# Nanobody variants against *Sulfolobus acidocaldarius* CutB

Target, the glyceraldehyde dehydrogenase medium chain (CutB): MYPPEFSYVRAESLQEALKFLEGNDNTRPLAGGQSLIPMLKLRVLSPDYILDINRLNELNYVKTSLNGVSIGALTRYHDILSNDIVKSKVPLMHHATRTIGDMQVRNMGTIGGAISNADPASDMPVVLTALNATIILSSASGSRSVKALDFFKGPFTTDTNKGELVTQIEVPVLDGYKTVYKKVVRRAGDYALASVALAIKLKGNEIEDIKLAYGGVHDKPFRAMEVEKNVIGKKLNDDLVKDIASKVSSQINPPSDHRGSSWYRREVVKVLTMKAFKEVA

Starting nanobody (VHH): QVQLVESGGGVVQPGRSLRLSCAASGFTFSDYFMGWYRQAPGKQRELVAWIYPPGGSTYYADSVKGRFTISRDNSKNTMYLQMNSLKPEDTAVYYCARGNSAFPDWFDYWGQGTQVTVSS

Computed backbone of the complex, before any changes:
């Protein structure tokens, strides 16, 4: 028996896409443009159908909303990087998108595709986890929302059910926060060995609030909630930052792989943490 | 010198159970996520389950969720797959694989496989 070939189907509307997903098991949505990447994933996942959703222009937008900024799932990284609303209201996302140095990835990648793929080293899942953004999942029967902290379940694994599609991301606006995104890559354009997203609100030199998330160093984006809680009200100084770096390094669970060892990633996290705090201090 | 050796396969009747083991050597087992794949005759290899290092998550394919349980014992460098309520559709060669978290090369080393046959 030869390997079965997948069937390629293109949806012309959101309703058509959702009905197809409801009626056809083992279907992989295709968002973005790279035929090579879907082919490689098919050898791992072996879907019966590829559902091309790239024509759903109703999912390509950036708008202000009551609770922040609403971003359609098919919005490309290039468009996010150049968007004035994201630049002014969600600078953490803007900064992270700028670190995606491969022009091909920026031109062809979508925010919905990136978070649905859920690579532990991917940049956007880390940003959304730091912000605890709201992810909207749509199906033929309706929609539901899931917070980023609950959406990413592990490597390449999300809270997406059968028949569901990520259609929108809602991101809070954090007035008065300083933000930074930093990563270490083996080569320019690669996914990170380790990354950090920091959003901090200071009252004088005291930490009023802090959001601290890491990528590439856990099975999913790691939000350092215990460390965050323990530093509220403390004065930001070099000794506190060293303590934060040490505690985070002990709490992460980095894998070993061809990009770097578990031990090396722990050391990189310490350095990235200190550099991130230095930039906002 | 990475080695992965599966064991525990066999012939069983539908509804019965088997436990597969994967003995690992040649690397720091506790640092790597590990997975089980299976390949039925004439079919593509498919992911069954994976398990992240201690304190991490597990994953199960929909076809086995609720019936199969992946686990690991880092002190013995061994991964397990407990397979309950076996069906004829579970008949396949089962492979242990060492995780590599970088797409497209999810797994970089494979065992030789162990045969599981579910038939009356």
């Amino acid at each position: 028996m030869y390997p079965p070939e997948f069937s390629y189907v293109r949806a012309e509307s959101l309703q058509e896409a959702l009905k197809f997903l409801e009626g056809n098991d083992n279907t992989r949505p295709l968002a973005g443009g790279q035929s090579l990447i879907p082919m490689l994933k098919l050898r791992v996942l072996s879907p019966d159908y590829i559902l091309d959703i790239n024509r759903l222009n109703e999912l390509n937008y950036v708008k202000t909303s009551l609770n922040g900024v609403s971003i359609g799932a098919l919005t490309r990284y290039h468009d996010i990087l150049s968007n004035d609303i994201v630049k002014s209201k969600v600078p953490l996302m803007h900064h992270a998108t700028r670190t995606i140095g491969d022009m091909q990835v920026r031109n062809m990648g979508t925010i919905g595709g990136a978070i649905s793929n859920a690579d532990p080293a991917s940049d956007m899942p880390v940003v959304l986890t730091a912000l605890n953004a709201t992810i909207i999942l749509s199906s033929a029967s309706g929609s539901r929302s899931v917070k980023a902290l609950d959406f990413f379940k592990g490597p390449f694994t999300t809270d997406t059910n059968k028949g569901e599609l990520v259609t929108q991301i809602e991101v809070p606006v954090l007035d008065g926060y300083k933000t930074v995104y930093k990563k270490v890559v083996r080569r320019a354009g690669d996914y990170a060995l380790a990354s950090v997203a920091l959003a901090i609100k200071l009252k004088g030199n005291e930490i009023e609030d802090i959001k601290l998330a890491y990528g590439g160093v856990h099975d999913k984006p790691f939000r350092a909630m215990e460390v965050e809680k323990n530093v509220i009200g403390k004065k930001l100084n070099d000794d506190l930052v060293k303590d934060i770096a040490s505690k985070v390094s002990s709490q992460i669970n980095p894998p070993s792989d061809h990009r770097g060892s578990s031990w090396y990633r722990r050391e990189v996290v310490k350095v990235l943490t200190m550099k991130a705090f230095k930039e906002v201090a | 010198q990475v080695q992965l050796v599966e064991s525990g396969g066999g012939v069983v009747q539908p509804g019965r159970s088997l436990r597969l083991s994967c003995a690992a050597s040649g690397f720091t087992f506790s640092d790597y996520f590990m997975g089980w794949y299976r390949q039925a005759p004439g079919k593509q290899r498919e992911l069954v389950a994976w398990i992240y290092p201690p304190g991490g998550s597990t994953y199960y394919a929909d076809s086995v969720k609720g019936r199969f349980t992946i686990s690991r014992d880092n002190s013995k460098n061994t991964m397990y797959l407990q397979m309950n309520s076996l069906k004829p559709e579970d008949t396949a060669v089962y492979y242990c694989a060492r995780g590599n978290s970088a797409f497209p090369d999810w797994f970089d080393y494979w065992g030789q496989g162990t045969q599981v046959t579910v038939s009356s």

Every structure and binding outcome here is a computed prediction, and none comes from an assay. Residues are numbered sequentially along each chain, not by an antibody scheme.

The site is mostly loops. In the starting model, the binder's CDR2 lies against target Lys153–Pro155, His218, Asp219, Asn253 and Pro255, while CDR1 meets target Ser256. CDR3 hydrogen-bonds to target Asp257–Arg259 and rests against Phe156 and the helical residues Leu40, Lys41 and Val44. Each round starts from the best design so far and is compared with it.

## The binder's CDR3 and Trp50

Round 1 combines Trp50→Phe and Asn100→Trp. Trp50, in CDR2, lies against target Gly154 and Pro155, and Asn100, in CDR3, hydrogen-bonds to target His258. The computed binding call for the pair is a loss. The variant has no reliable pose, so its contacts cannot be read and neither replacement can be singled out. Both are dropped.

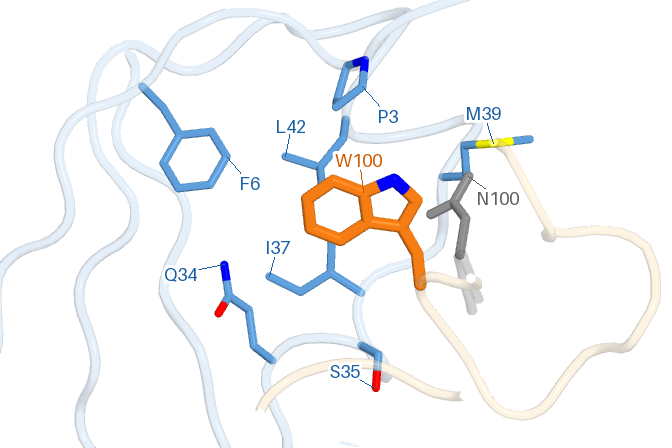
Asn100→Trp, with the old binder overlaid on the new pose, the old side chain gray, the new one orange, and target residues including Gln34, Ile37 and Leu42 blue. These views use one predicted model apiece and draw its polar contacts as dashes; the discussion ignores those that don't recur across predictions.

Round 2 makes Asn100→Leu alone, again replacing the amide that bonds to target His258. Following this replacement, the binder is predicted to bind less tightly. Its placement on the target is uncertain. Leucine is close to asparagine in size but has no hydrogen-bonding group on its side chain, which suggests that polarity matters here. Asn100 stays.

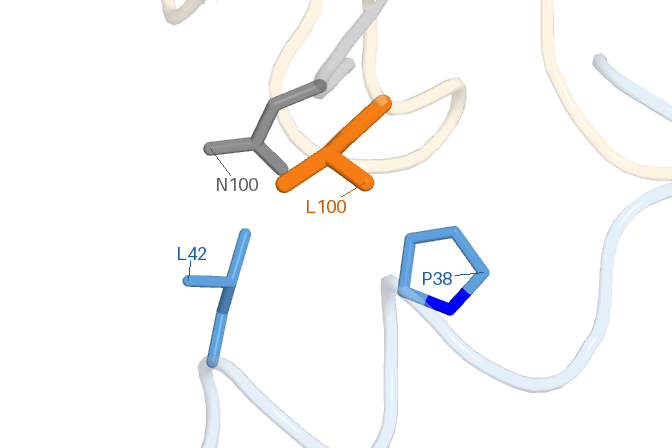
Asn100→Leu with target Pro38 and Leu42, the old binder overlaid on the new pose.

Round 3 makes Trp106→Leu, where the indole touches target Val44 and Phe156. As a result, predicted affinity is lost. No dependable pose emerges, but leucine may be too small to bridge these hydrophobic residues. The starting design remains the best so far.

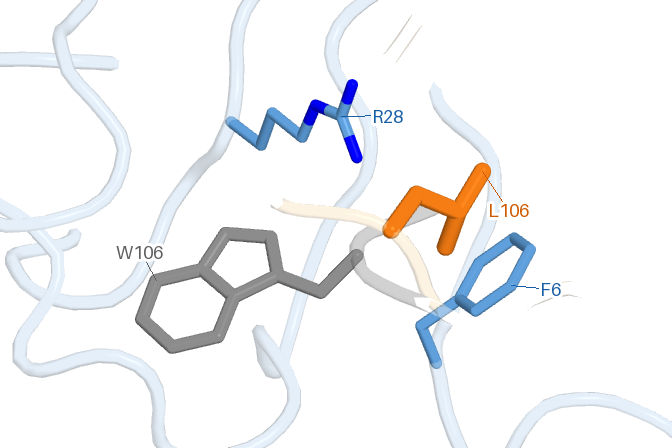
Trp106→Leu with target Phe6 and Arg28, the old binder overlaid on the new pose.

Round 4 combines Asn100→Asp and Phe103→Leu. Asn100 bonds to target His258, and Phe103 rests on target Leu40 and Lys41. The computed binding call is a slight gain, and both replacements are carried forward.

Asp100 hydrogen-bonds to the backbone and side chain of target His258, which Leu103 now also touches, and binder Ala102 meets target Arg259. However, Asp100 sits near the like charge of target Asp257, Trp50 loses target Gly154, and the backbone of binder Pro54 loses its bond to target Asn253. This trade may explain the small margin, though neither replacement can take sole credit.

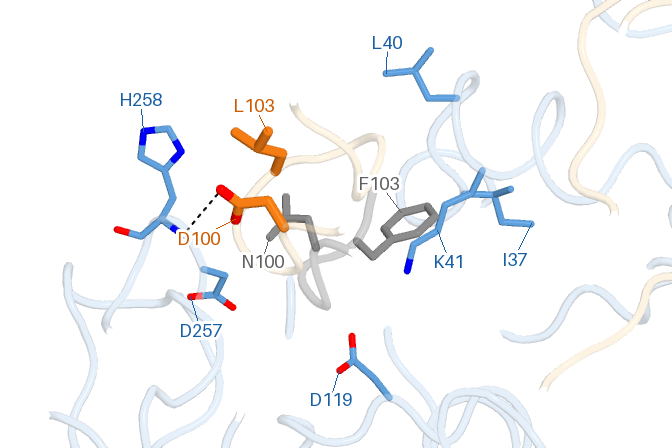
Asn100→Asp and Phe103→Leu, with target Leu40, Lys41, Asp257 and His258.

Round 5 combines Asp100→Asn and Leu103→Asn, changing residues that both contact target His258. Following these replacements, the binder is expected to hold the target less tightly, and neither is kept. The model gives no trustworthy pose. A neutral amide may be a weaker partner for the histidine, position 103 may need a nonpolar side chain, or both.

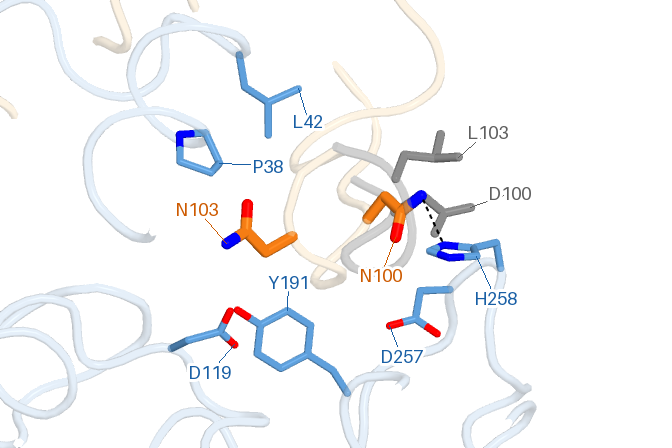
Asp100→Asn and Leu103→Asn, with target Leu42, Tyr191, Asp257 and His258.

Round 6 combines Trp50→Met and Asp100→Asn. Trp50 at this stage lies against target Pro155 and Phe156, while Asp100 bonds to target His258. As a result of the pair, much predicted affinity is lost, and both are dropped. The binder cannot be placed with confidence. Both variants lacking Trp50 fare worse, hinting that its broad ring suits this loop, but each also changes position 100.

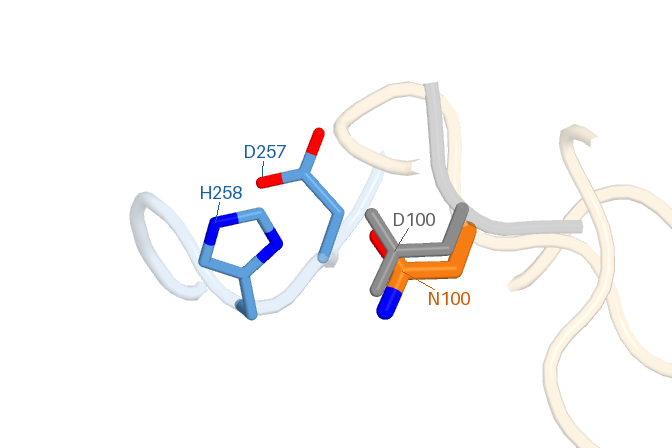
Asp100→Asn, with target Asp257 and His258.

## Around the target's Pro155–Thr157 loop

Round 7 makes Thr58→Ser in CDR2, where threonine only grazes target Thr157. The computed binding call is essentially no change, so Thr58 stays. Ser58 makes no consistent contact with the target. Elsewhere, binder Ser101 meets target Phe156 and Trp106 meets target Leu45, while Asp100 loses a hydrogen bond to target His258. The threonine methyl group probably contributes little.

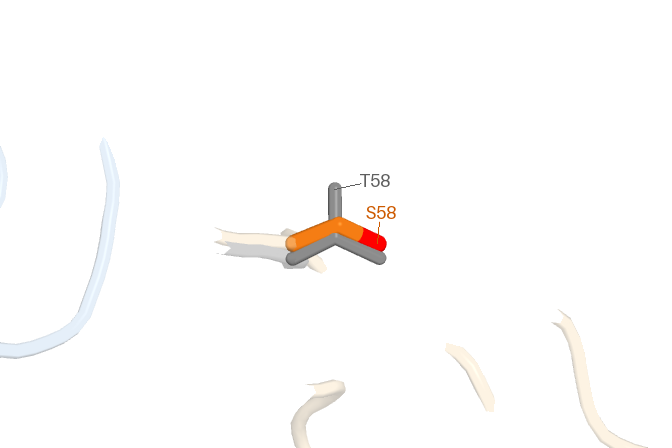
Thr58→Ser, with no target residue near enough to be drawn.

Round 8 makes Ser101→Phe in CDR3, where serine now has only faint contact with target Asp257 and Arg259. Following this replacement, the binder is predicted to bind far more tightly, and Phe101 is carried forward. The new ring lies against target Pro155 and Phe156. Aromatic rings pack well with proline and with each other, so the gain probably comes from burying nonpolar surface that serine is too small to cover.

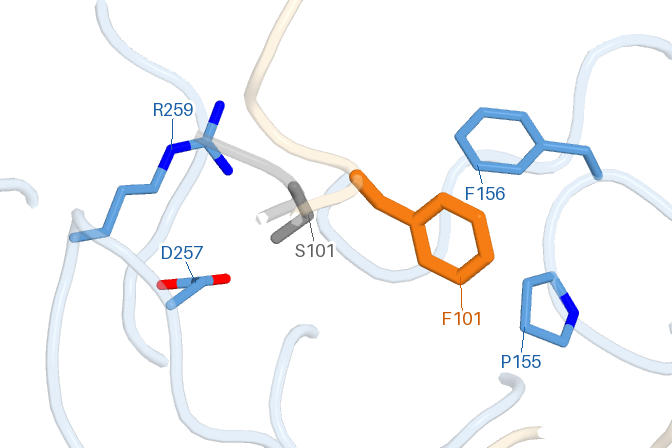
Ser101→Phe, with target Pro155, Phe156, Asp257 and Arg259.

## CDR2 against the target's Asp219 and Asn253 loops

Round 9 makes Ser57→Gln. Serine hydrogen-bonds to target Asp219 through its backbone and its hydroxyl. As a result of the replacement, affinity is predicted to fall, so Ser57 stays. Gln57 merely brushes target His218, Asp219 and Asn253, and Trp50 loses its packing against target Pro155. New contacts from binder Gln44 and Tyr52 apparently do not compensate. Glutamine is probably too long to reproduce serine's close fit with the carboxylate.

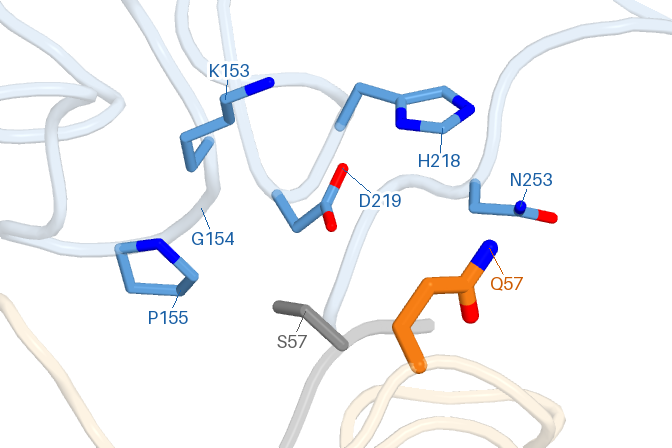
Ser57→Gln, with target Pro155, His218, Asp219 and Asn253.

Round 10 makes Tyr52→Met. Tyrosine sits among target Pro155, His218, Asp219 and Pro255 and hydrogen-bonds to the His218 backbone. The computed binding call is a large loss, and Tyr52 stays. There is no reliable pose to inspect. The tyrosine probably ties separate target loops together with its flat ring and hydroxyl, both of which methionine lacks.

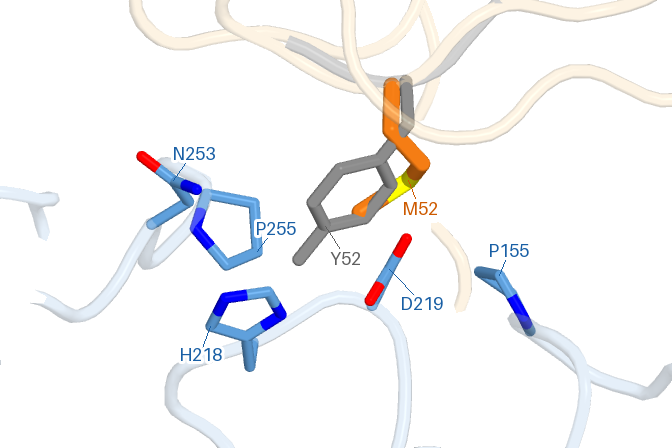
Tyr52→Met, with target Pro155, His218, Asp219 and Pro255.

Round 11 makes Pro54→Arg, where proline only just reaches target Asn253. Following this replacement, the binder is expected to bind more tightly, and Arg54 is carried forward. Arginine hydrogen-bonds to target Asn253, Ser262 and the Pro254 backbone, and Tyr52 gains a bond to the backbone of target Asp219. Arginine's reach and hydrogen-bond donors appear to outweigh the nearby positive charge of target Arg266.

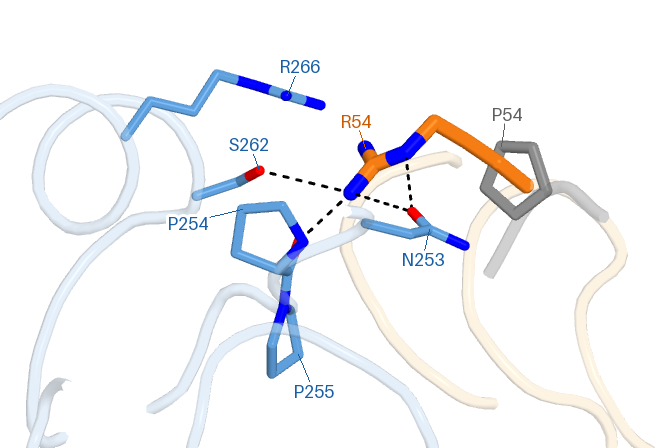
Pro54→Arg, with target Asn253, Pro254, Ser262 and Arg266.

Round 12 makes Arg54→Val, replacing the side chain that bonds to target Asn253, Pro254 and Ser262. As a result, predicted affinity drops sharply, and Arg54 stays. Valine scarcely contacts target Asn253. Binder Pro53 also loses its backbone bond to that residue, and Tyr52 loses its packing against target His218. A short nonpolar side chain cannot supply arginine's hydrogen bonds, and new ones from binder framework residues Gln44 and Arg45 seem a poor substitute.

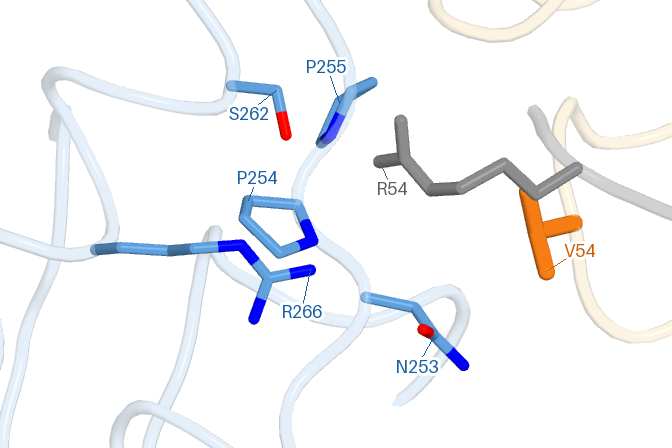
Arg54→Val, with target Asn253, Pro254, Ser262 and Arg266.

Round 13 makes Ser57→Asp, at the serine that bonds to target Asp219. The computed binding call is a large loss, so Ser57 stays. The pose is too uncertain to show contacts, but repulsion between the new carboxylate and Asp219 is a likely cause. It would also explain why aspartate fares worse here than neutral glutamine.

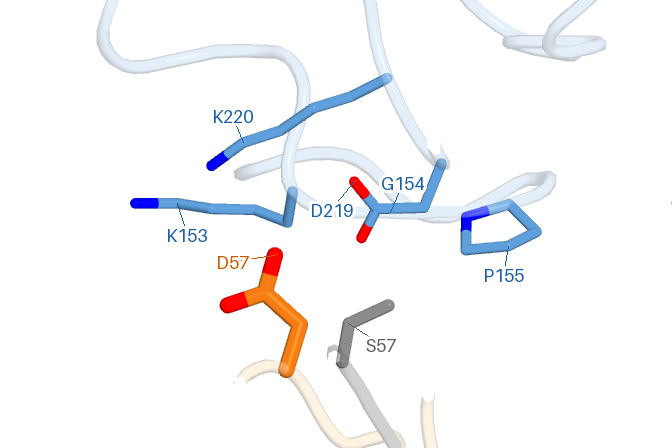
Ser57→Asp, with target Lys153, Asp219 and Lys220.

Round 14 makes Arg54→Asn, again at the arginine linking target Asn253, Pro254 and Ser262. Following this replacement, the binder is predicted to bind less tightly, and Arg54 stays. Asn54 rests against target Asn253 without hydrogen-bonding to it, and Pro53 loses its backbone bond there. Binder Ser57 gains a bond to the backbone of target Lys153 but loses its own backbone bond to target Asp219. Polarity without length seems insufficient at position 54.

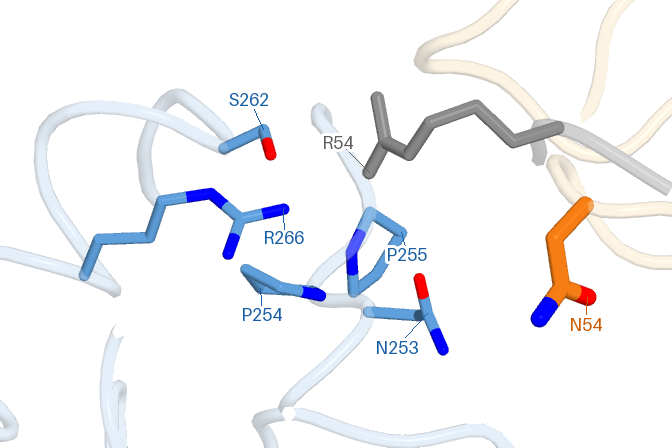
Arg54→Asn, with target Asn253, Pro254, Ser262 and Arg266.

## The whole interface

The best design overall comes from round 11. It carries Pro54→Arg, Asn100→Asp, Ser101→Phe and Phe103→Leu, has a confidently modelled interface, and is predicted to bind far more tightly than the start.

Its sequence: QVQLVESGGGVVQPGRSLRLSCAASGFTFSDYFMGWYRQAPGKQRELVAWIYPRGGSTYYADSVKGRFTISRDNSKNTMYLQMNSLKPEDTAVYYCARGDFALPDWFDYWGQGTQVTVSS

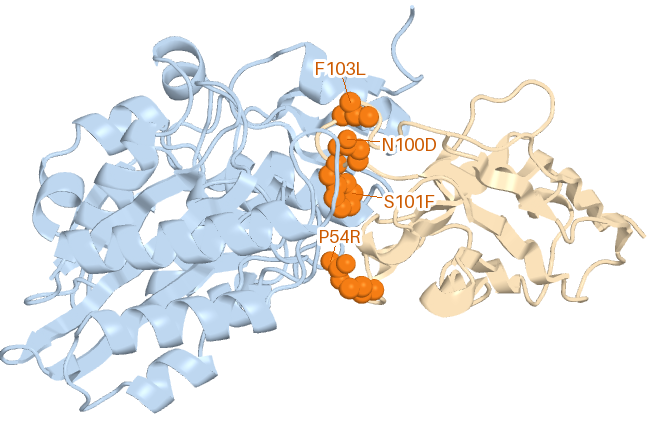
The whole final complex, with the target pale blue, the binder pale orange, and side chains that differ from the start as orange spheres.

The predictions favor aromatic side chains around target Pro155 and Phe156. Binder Phe101 covers both, Tyr52 links Pro155 to the target's His218 and Asn253 loops, and Trp106 spans target Phe156 and Val44. Trp50 also meets Pro155, though the case for it rests on paired replacements.

Around this core, they favor polar side chains of suitable length: a small serine at binder position 57 for target Asp219, and a long arginine at 54 for target Asn253, Pro254 and Ser262. Position 100 appears to need a hydrogen-bonding partner for target His258, with Asp100 and Leu103 slightly preferred as a pair. Binder Asp31 bonds to target Ser256 but is untested, and position 58 tolerates serine.

The predictions argue against trading the aromatic rings at binder positions 52 and 106 for aliphatic chains, lengthening or placing a negative charge on residue 57, shortening residue 54, or making residue 100 hydrophobic.